# Edits to a minibinder for an antibiotic biosynthesis monooxygenase

The target is an antibiotic biosynthesis monooxygenase from Pseudomonadota.

Target sequence: MSITYVIGFQVRPQQFERFRSLLDGVLDAMRHEPMFVSATLHRAPEDPCRLMLHETWADHQDVLDVQLKRPYRTAWHEALEEVLEGPRKIEVWEPLRSDGRGAFDLVAKSPPTSEASFQHQTNASA

Starting binder: SSPEDRRIVREAKKKARRTVLREMGIEEPTKTEETFIRMAAEAGLRQVKERKRRERESGRSSSGGEPTVEEVLAKAVETFFLLKYYLT

Predicted starting complex, target first:
Amino acid sequence: MSITYVIGFQVRPQQFERFRSLLDGVLDAMRHEPMFVSATLHRAPEDPCRLMLHETWADHQDVLDVQLKRPYRTAWHEALEEVLEGPRKIEVWEPLRSDGRGAFDLVAKSPPTSEASFQHQTNASA
Amino acid sequence: SSPEDRRIVREAKKKARRTVLREMGIEEPTKTEETFIRMAAEAGLRQVKERKRRERESGRSSSGGEPTVEEVLAKAVETFFLLKYYLT
């Protein structure tokens, strides 16, 4: 049975590059797993250090029996307390429908230029 | 499934829940921890069903074919730990 994990992160600003490097390392490996379906990393529009990962697997038993034990997850888990302000916030969902055309690939045609594009946006009430 | 089978599963899940909470030192589980407990209990029950299937197919019996409660509970604790600490 398919499963979706929604994982929230509050990243320590001074650790952001390390957080991204470690998380990208896990995602680069997990995207090749046979039961992997998709993963999308999001940022909150109001806080560049508040991120959300939406990841979907074809078989939740494979996650429990195999994926959680993958060695490539170790460095990421060892760093969590150093890179995050607090514990991750995890929700579990059963996907009912999934559609996609690779729209996120189209938006990221070139390397991210900077986090600066987000920092030019200010709240009117701030 | 029979009423008896449903009762056995319900009791096994309650015992797995109590065991996980005790072993992990959790007094008031969060909504996420409740979900992980449920998934972990199902994994423990799945392991029992798979072992019974293998024993029936092989004709081998090392313990009379009855599932060990300790094995189910140990799997549930392990699975809960992995979900809590080793998800992305």

All structures and binding outcomes here are computed predictions, not measurements.

Trial 1. Editing the starting binder, the first template, with Phe36 to Trp, Leu87 to Trp and Thr88 to Met was predicted to impair binding severely. Trp87, in the binder's tail, touched more target residues than leucine had, but gave up Ile90 and a backbone hydrogen bond to His77. Met88 traded threonine's hydrogen bonds to target Glu55 and Arg73 for nonpolar contacts. The tail may have been too bulky, though no edit was isolated.

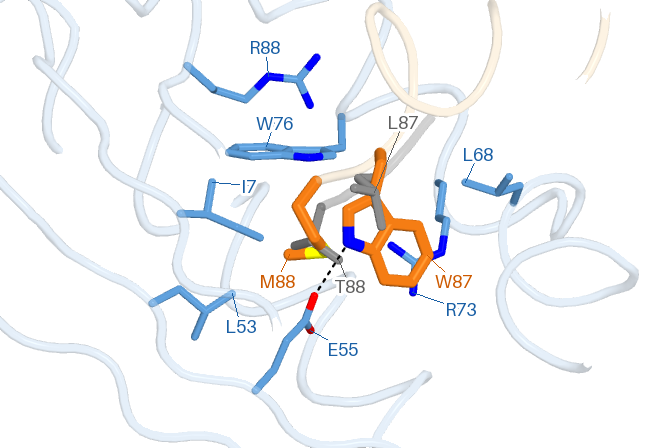
Thr88 to Met and Leu87 to Trp near target Glu55, Leu68 and Arg73, with old side chains gray, new ones orange and target residues blue. Throughout, dashed lines are the polar contacts of just the one model drawn; the text goes by what most predictions agree on, which may be fewer bonds.

Trial 2. Phe36 to Tyr, Leu83 to Phe and Lys84 to Leu together were predicted to impair binding. Tyr36, in helix 2, hydrogen-bonded to the target's Ile90 backbone, and Phe83, in helix 3, reached target Tyr5 and Ile90. However, binder Thr32 and Thr35 lost hold of the Ile90–Val92 strand, perhaps displaced by the larger rings.

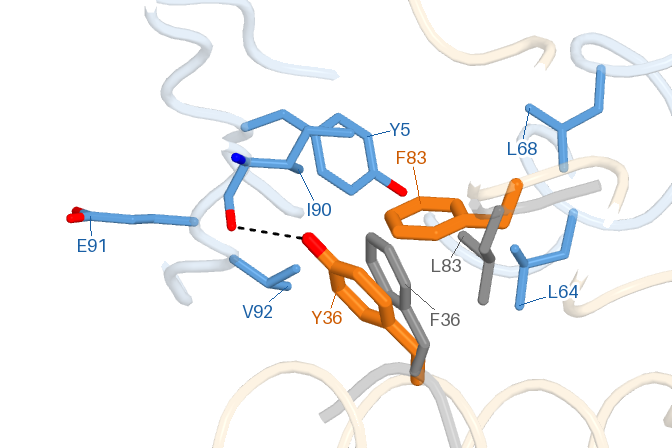
Leu83 to Phe and Phe36 to Tyr with target Tyr5, Leu64, Leu68, Ile90 and Val92.

Trial 3. With Arg46 to Met, Lys75 to Gln and Thr88 to Val, predicted binding was essentially unchanged, and the template stayed. The binder's salt bridges to target Asp65 disappeared, as did Lys75's unfavorable proximity to target Lys69. Val88, shaped like threonine, replaced side-chain hydrogen bonds with nonpolar contacts to target Met30 and Trp76. Either those polar interactions mattered little, or gains offset losses.

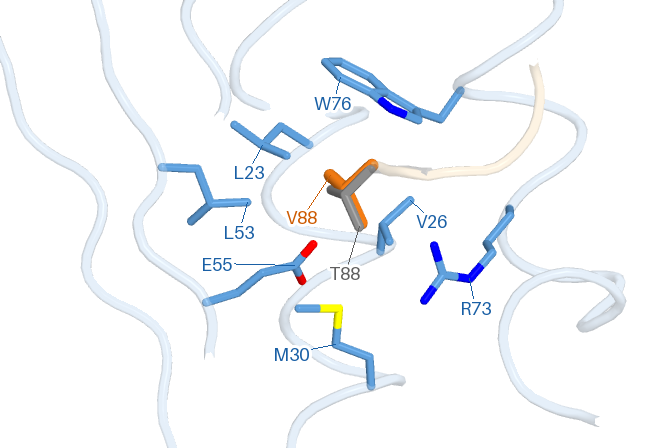
Thr88 to Val among target Met30, Leu53, Glu55, Arg73 and Trp76.

Trial 4. Arg46 to Ile, Leu82 to Arg and Leu87 to Asn were predicted to impair binding greatly. No reliable complex emerged, so the new contacts are unknown. Both leucines had rested against target Leu68, which probably suits polar replacements poorly, and Arg82 risked repulsion from target Lys69.

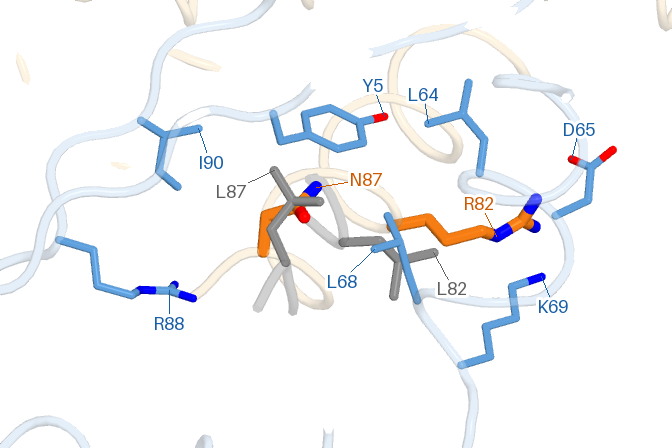
Leu87 to Asn and Leu82 to Arg, laid onto the template's pose near target Leu68, Lys69 and Ile90.

Trial 5. Ala43 to Ser, in helix 2, was predicted to impair binding. Either side chain only grazed target Leu64, but binder Arg46 lost its hydrogen bond to target Gln61 and its salt bridge to Asp65. Since trial 3 tolerated losing those, the contacts do not fully explain the result.

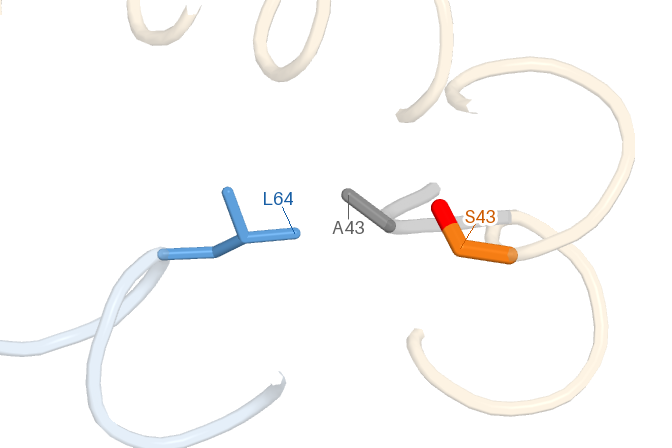
Ala43 to Ser beside target Leu64, with the old binder laid onto the new pose.

Trial 6. The combination of Phe36 to Met, Leu82 to Tyr and Thr88 to Lys was predicted to impair binding. Tyr82 kept leucine's partners, but Met36 left target Ile90, and Lys88 retained only a backbone hydrogen bond to target Arg88. Binder Thr32 and Thr35 again let go of the strand, suggesting that both the tail and helix 2 had loosened.

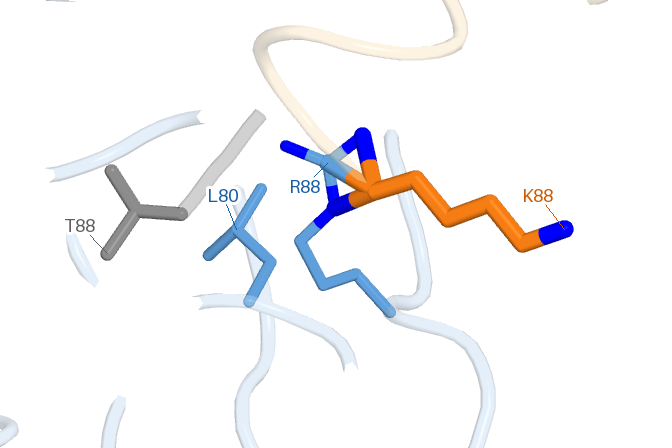
Thr88 to Lys near target Leu80 and Arg88, with the old binder laid onto the new pose.

Trial 7. Leu83 to Ser, Tyr85 to Gly and Leu87 to Val were predicted to impair binding sharply, and the binder could not be placed dependably. The leucines had covered target Tyr5, Leu64, Leu68 and Ile90. Shorter side chains presumably left that hydrophobic surface underfilled, while glycine may have frayed helix 3.

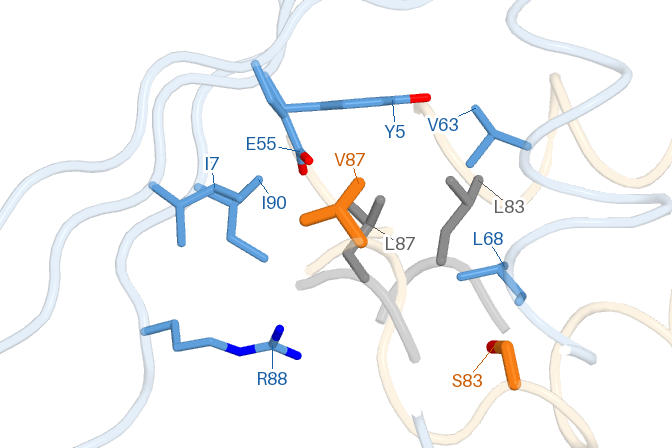
Leu87 to Val and Leu83 to Ser with target Tyr5, Leu68 and Ile90.

Trial 8. On its own, Leu82 to Pro was predicted to impair binding. Leucine had lain against target Leu68 and Lys69, whereas proline just brushed Leu68. Binder Tyr86 also lost its backbone hydrogen bond to target Arg73, and binder Phe36 its contact with Ile90. Proline lacks a backbone NH and may have distorted helix 3.

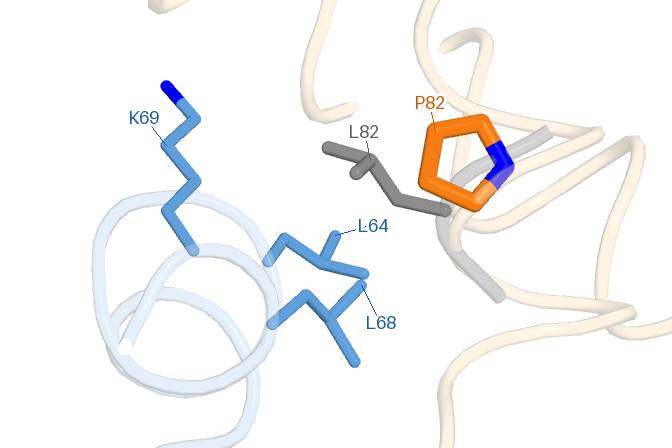
Leu82 to Pro facing target Leu64, Leu68 and Lys69.

Trial 9. Together, Phe36 to Tyr, Leu83 to Pro and Thr88 to Glu were predicted to impair binding heavily. The modeled placement was too uncertain to interpret. Proline removed a helical leucine that had contacted target Leu64 and Leu68, and glutamate put a negative charge where threonine had bonded to target Glu55. Either could have contributed.

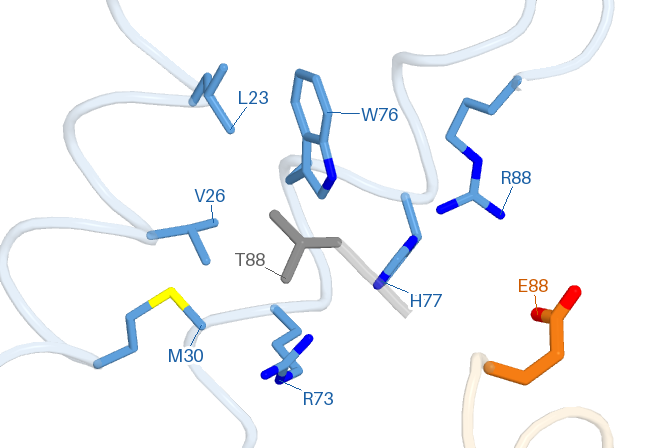
Thr88 to Glu, laid onto the template's pose near target Met30, Arg73 and Trp76.

Trial 10. Phe36 to His, Arg46 to Ser and Tyr86 to Phe were predicted to impair binding drastically, leaving no trustworthy pose. Histidine is a more polar partner for target Ile90, and serine cannot form a salt bridge with Asp65. Tyr86 had bonded to target Arg73 and His77 through backbone hydrogen bonds, so the cost of losing its hydroxyl is unclear.

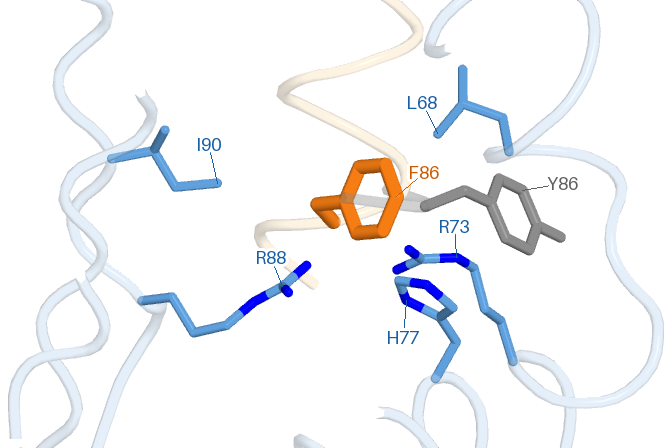
Tyr86 to Phe with target Leu68, Arg73 and His77.

Trial 11. A variant with Ala43 to Phe, Lys75 to Gln and Leu82 to Val was predicted to impair binding. The pose shifted, with Phe43 touching target Met1, His60, Gln61 and Leu64, and Val82 moving from Leu68 and Lys69 to Leu64. Gln75 made no lasting contact, and binder Arg46 swapped target Asp65 for Glu94. The new ring may have levered the binder out of position.

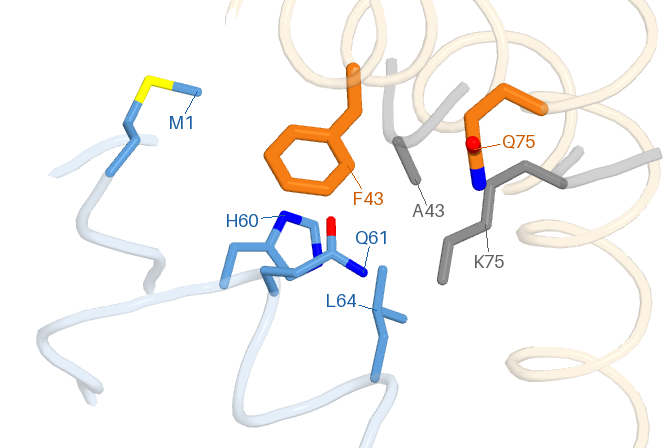
Ala43 to Phe and Lys75 to Gln with target Met1, His60, Gln61 and Leu64, the old binder laid onto the new pose.

Trial 12. Thr32 to Arg, Lys75 to Pro and Leu87 to Ile were predicted to impair binding severely. Without a credible complex, the cause is uncertain. Thr32 had hydrogen-bonded to the target's Ile90 backbone, proline could disrupt helix 3, and isoleucine's branching might fit poorly among target Tyr5, Leu68 and Ile90.

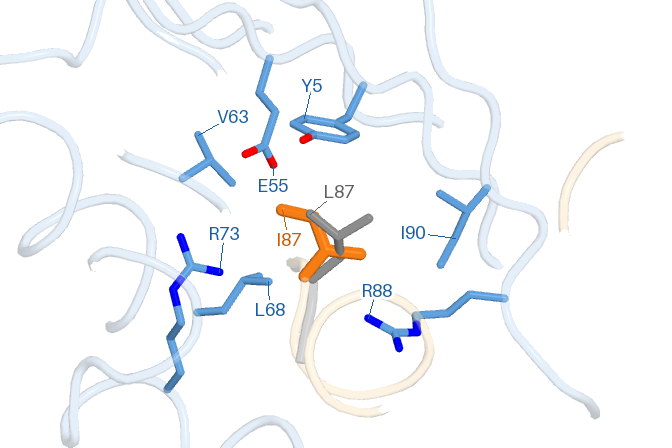
Leu87 to Ile among target Tyr5, Leu68 and Ile90.

Trial 13. Combined, Phe36 to His, Arg46 to Met and Tyr85 to Glu were predicted to impair binding greatly, again with no dependable placement. Met46 had been tolerated in trial 3, so suspicion fell on the lost aromatics: Phe36 had lain against target Ile90, and Tyr85 had made a backbone hydrogen bond to His77.

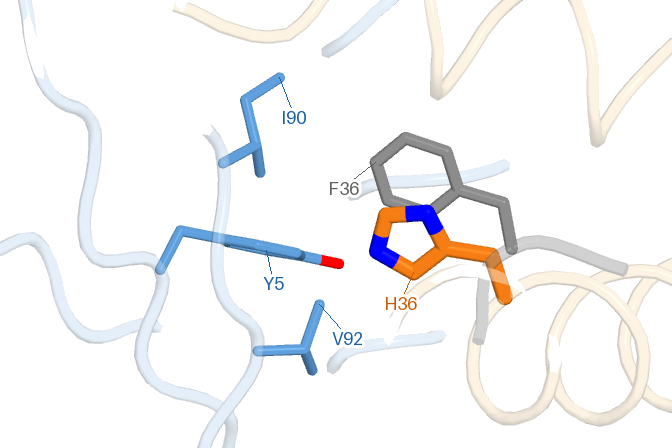
Phe36 to His near target Tyr5, Ile90 and Val92.

Trial 14. Arg46 to Glu, Tyr85 to Glu and Tyr86 to Glu were predicted to impair binding sharply. The binding mode was unresolved. Reversing the charge at position 46 plausibly turned attraction to target Asp65 into repulsion, and Glu86 lacked the ring that had rested on target Leu68 and His77.

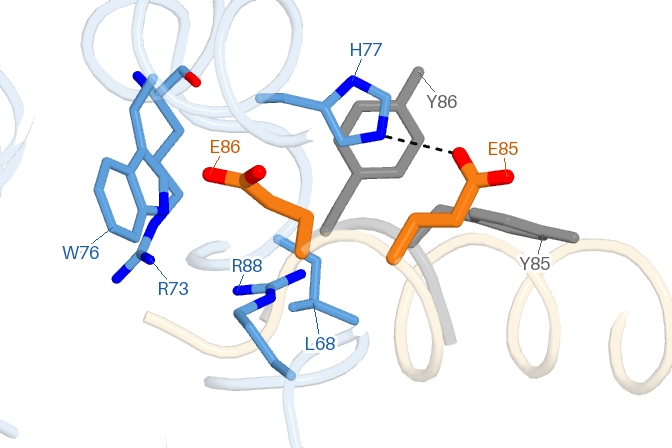
Tyr86 to Glu and Tyr85 to Glu with target Leu68, Arg73 and His77.

Trial 15. Thr79 to Ile, in helix 3, was predicted to improve binding, and the variant became the template. Both side chains contacted target Leu64, but isoleucine replaces a hydroxyl with hydrocarbon, probably a better match for leucine. Binder Lys75 also no longer sat close to target Lys69, while binder Phe36 lost contact with Ile90.

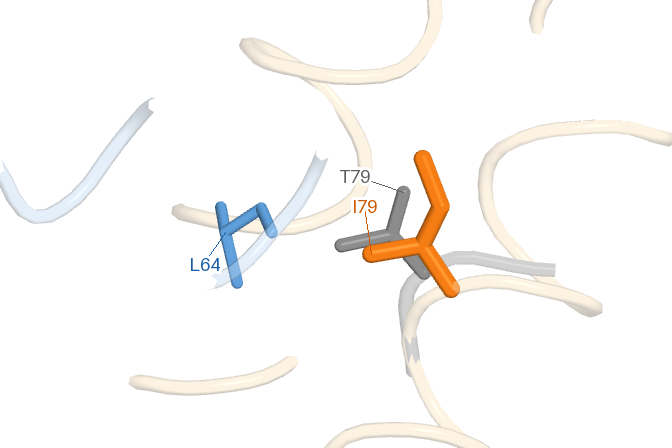
Thr79 to Ile beside target Leu64.

Trial 16. Added to the Ile79 template, Lys13 to Met, Pro29 to Leu and Arg53 to Glu were predicted to improve binding, and all were kept. These positions, in helix 1, a loop and helix 2, made no steady target contact before or after. Binder Glu50 came near the like-charged target Asp65, and binder Tyr85 lost its backbone bond to His77. The contacts do not explain the gain, which may reflect the binder's own fold.

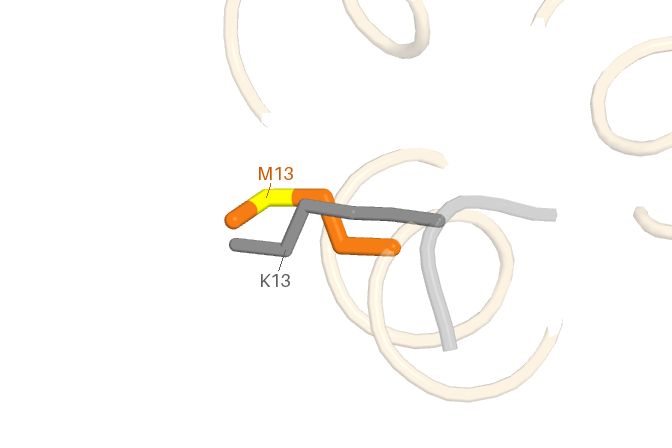
Lys13 to Met, with no target residue near enough to draw.

The best design came from trial 16 and carried Lys13 to Met, Pro29 to Leu, Arg53 to Glu and Thr79 to Ile. It had a confidently modeled interface and was predicted to bind far better than the start.

Final binder: SSPEDRRIVREAMKKARRTVLREMGIEELTKTEETFIRMAAEAGLRQVKERKERERESGRSSSGGEPTVEEVLAKAVEIFFLLKYYLT

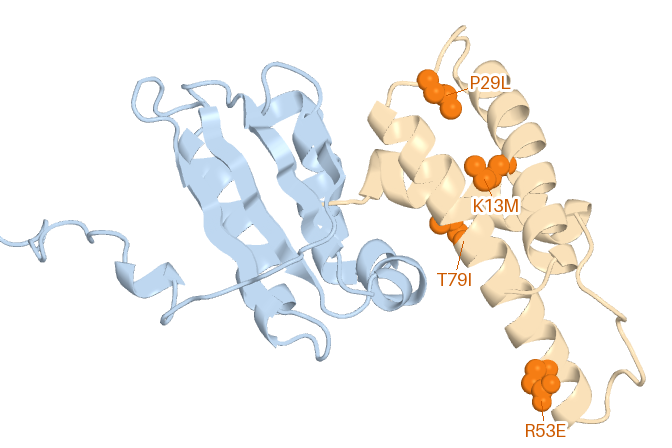
The final complex, with the target pale blue, the binder pale orange and the changed side chains as orange spheres.

For this target, the predictions favor aliphatic side chains over its Leu64 and Leu68, supplied by binder Ile79, Leu82 and Leu83. They favor Leu87 against target Tyr5, Leu68 and Ile90, and Tyr86 against His77. A small, uncharged threonine or valine suited binder position 88, with the tail making backbone hydrogen bonds to target Trp76, His77 and Arg88. Along the target's Ile90–Val92 strand, the favored binder residues were Thr32, Thr35, Phe36 and Met39. Alanine suited position 43, while salt bridges to target Asp65 looked negotiable.

The predictions argue against proline in helix 3, polar or differently sized replacements for the interface leucines, and long or charged side chains at binder position 88. Most of those warnings rest on combined edits, so they are less certain for any single position.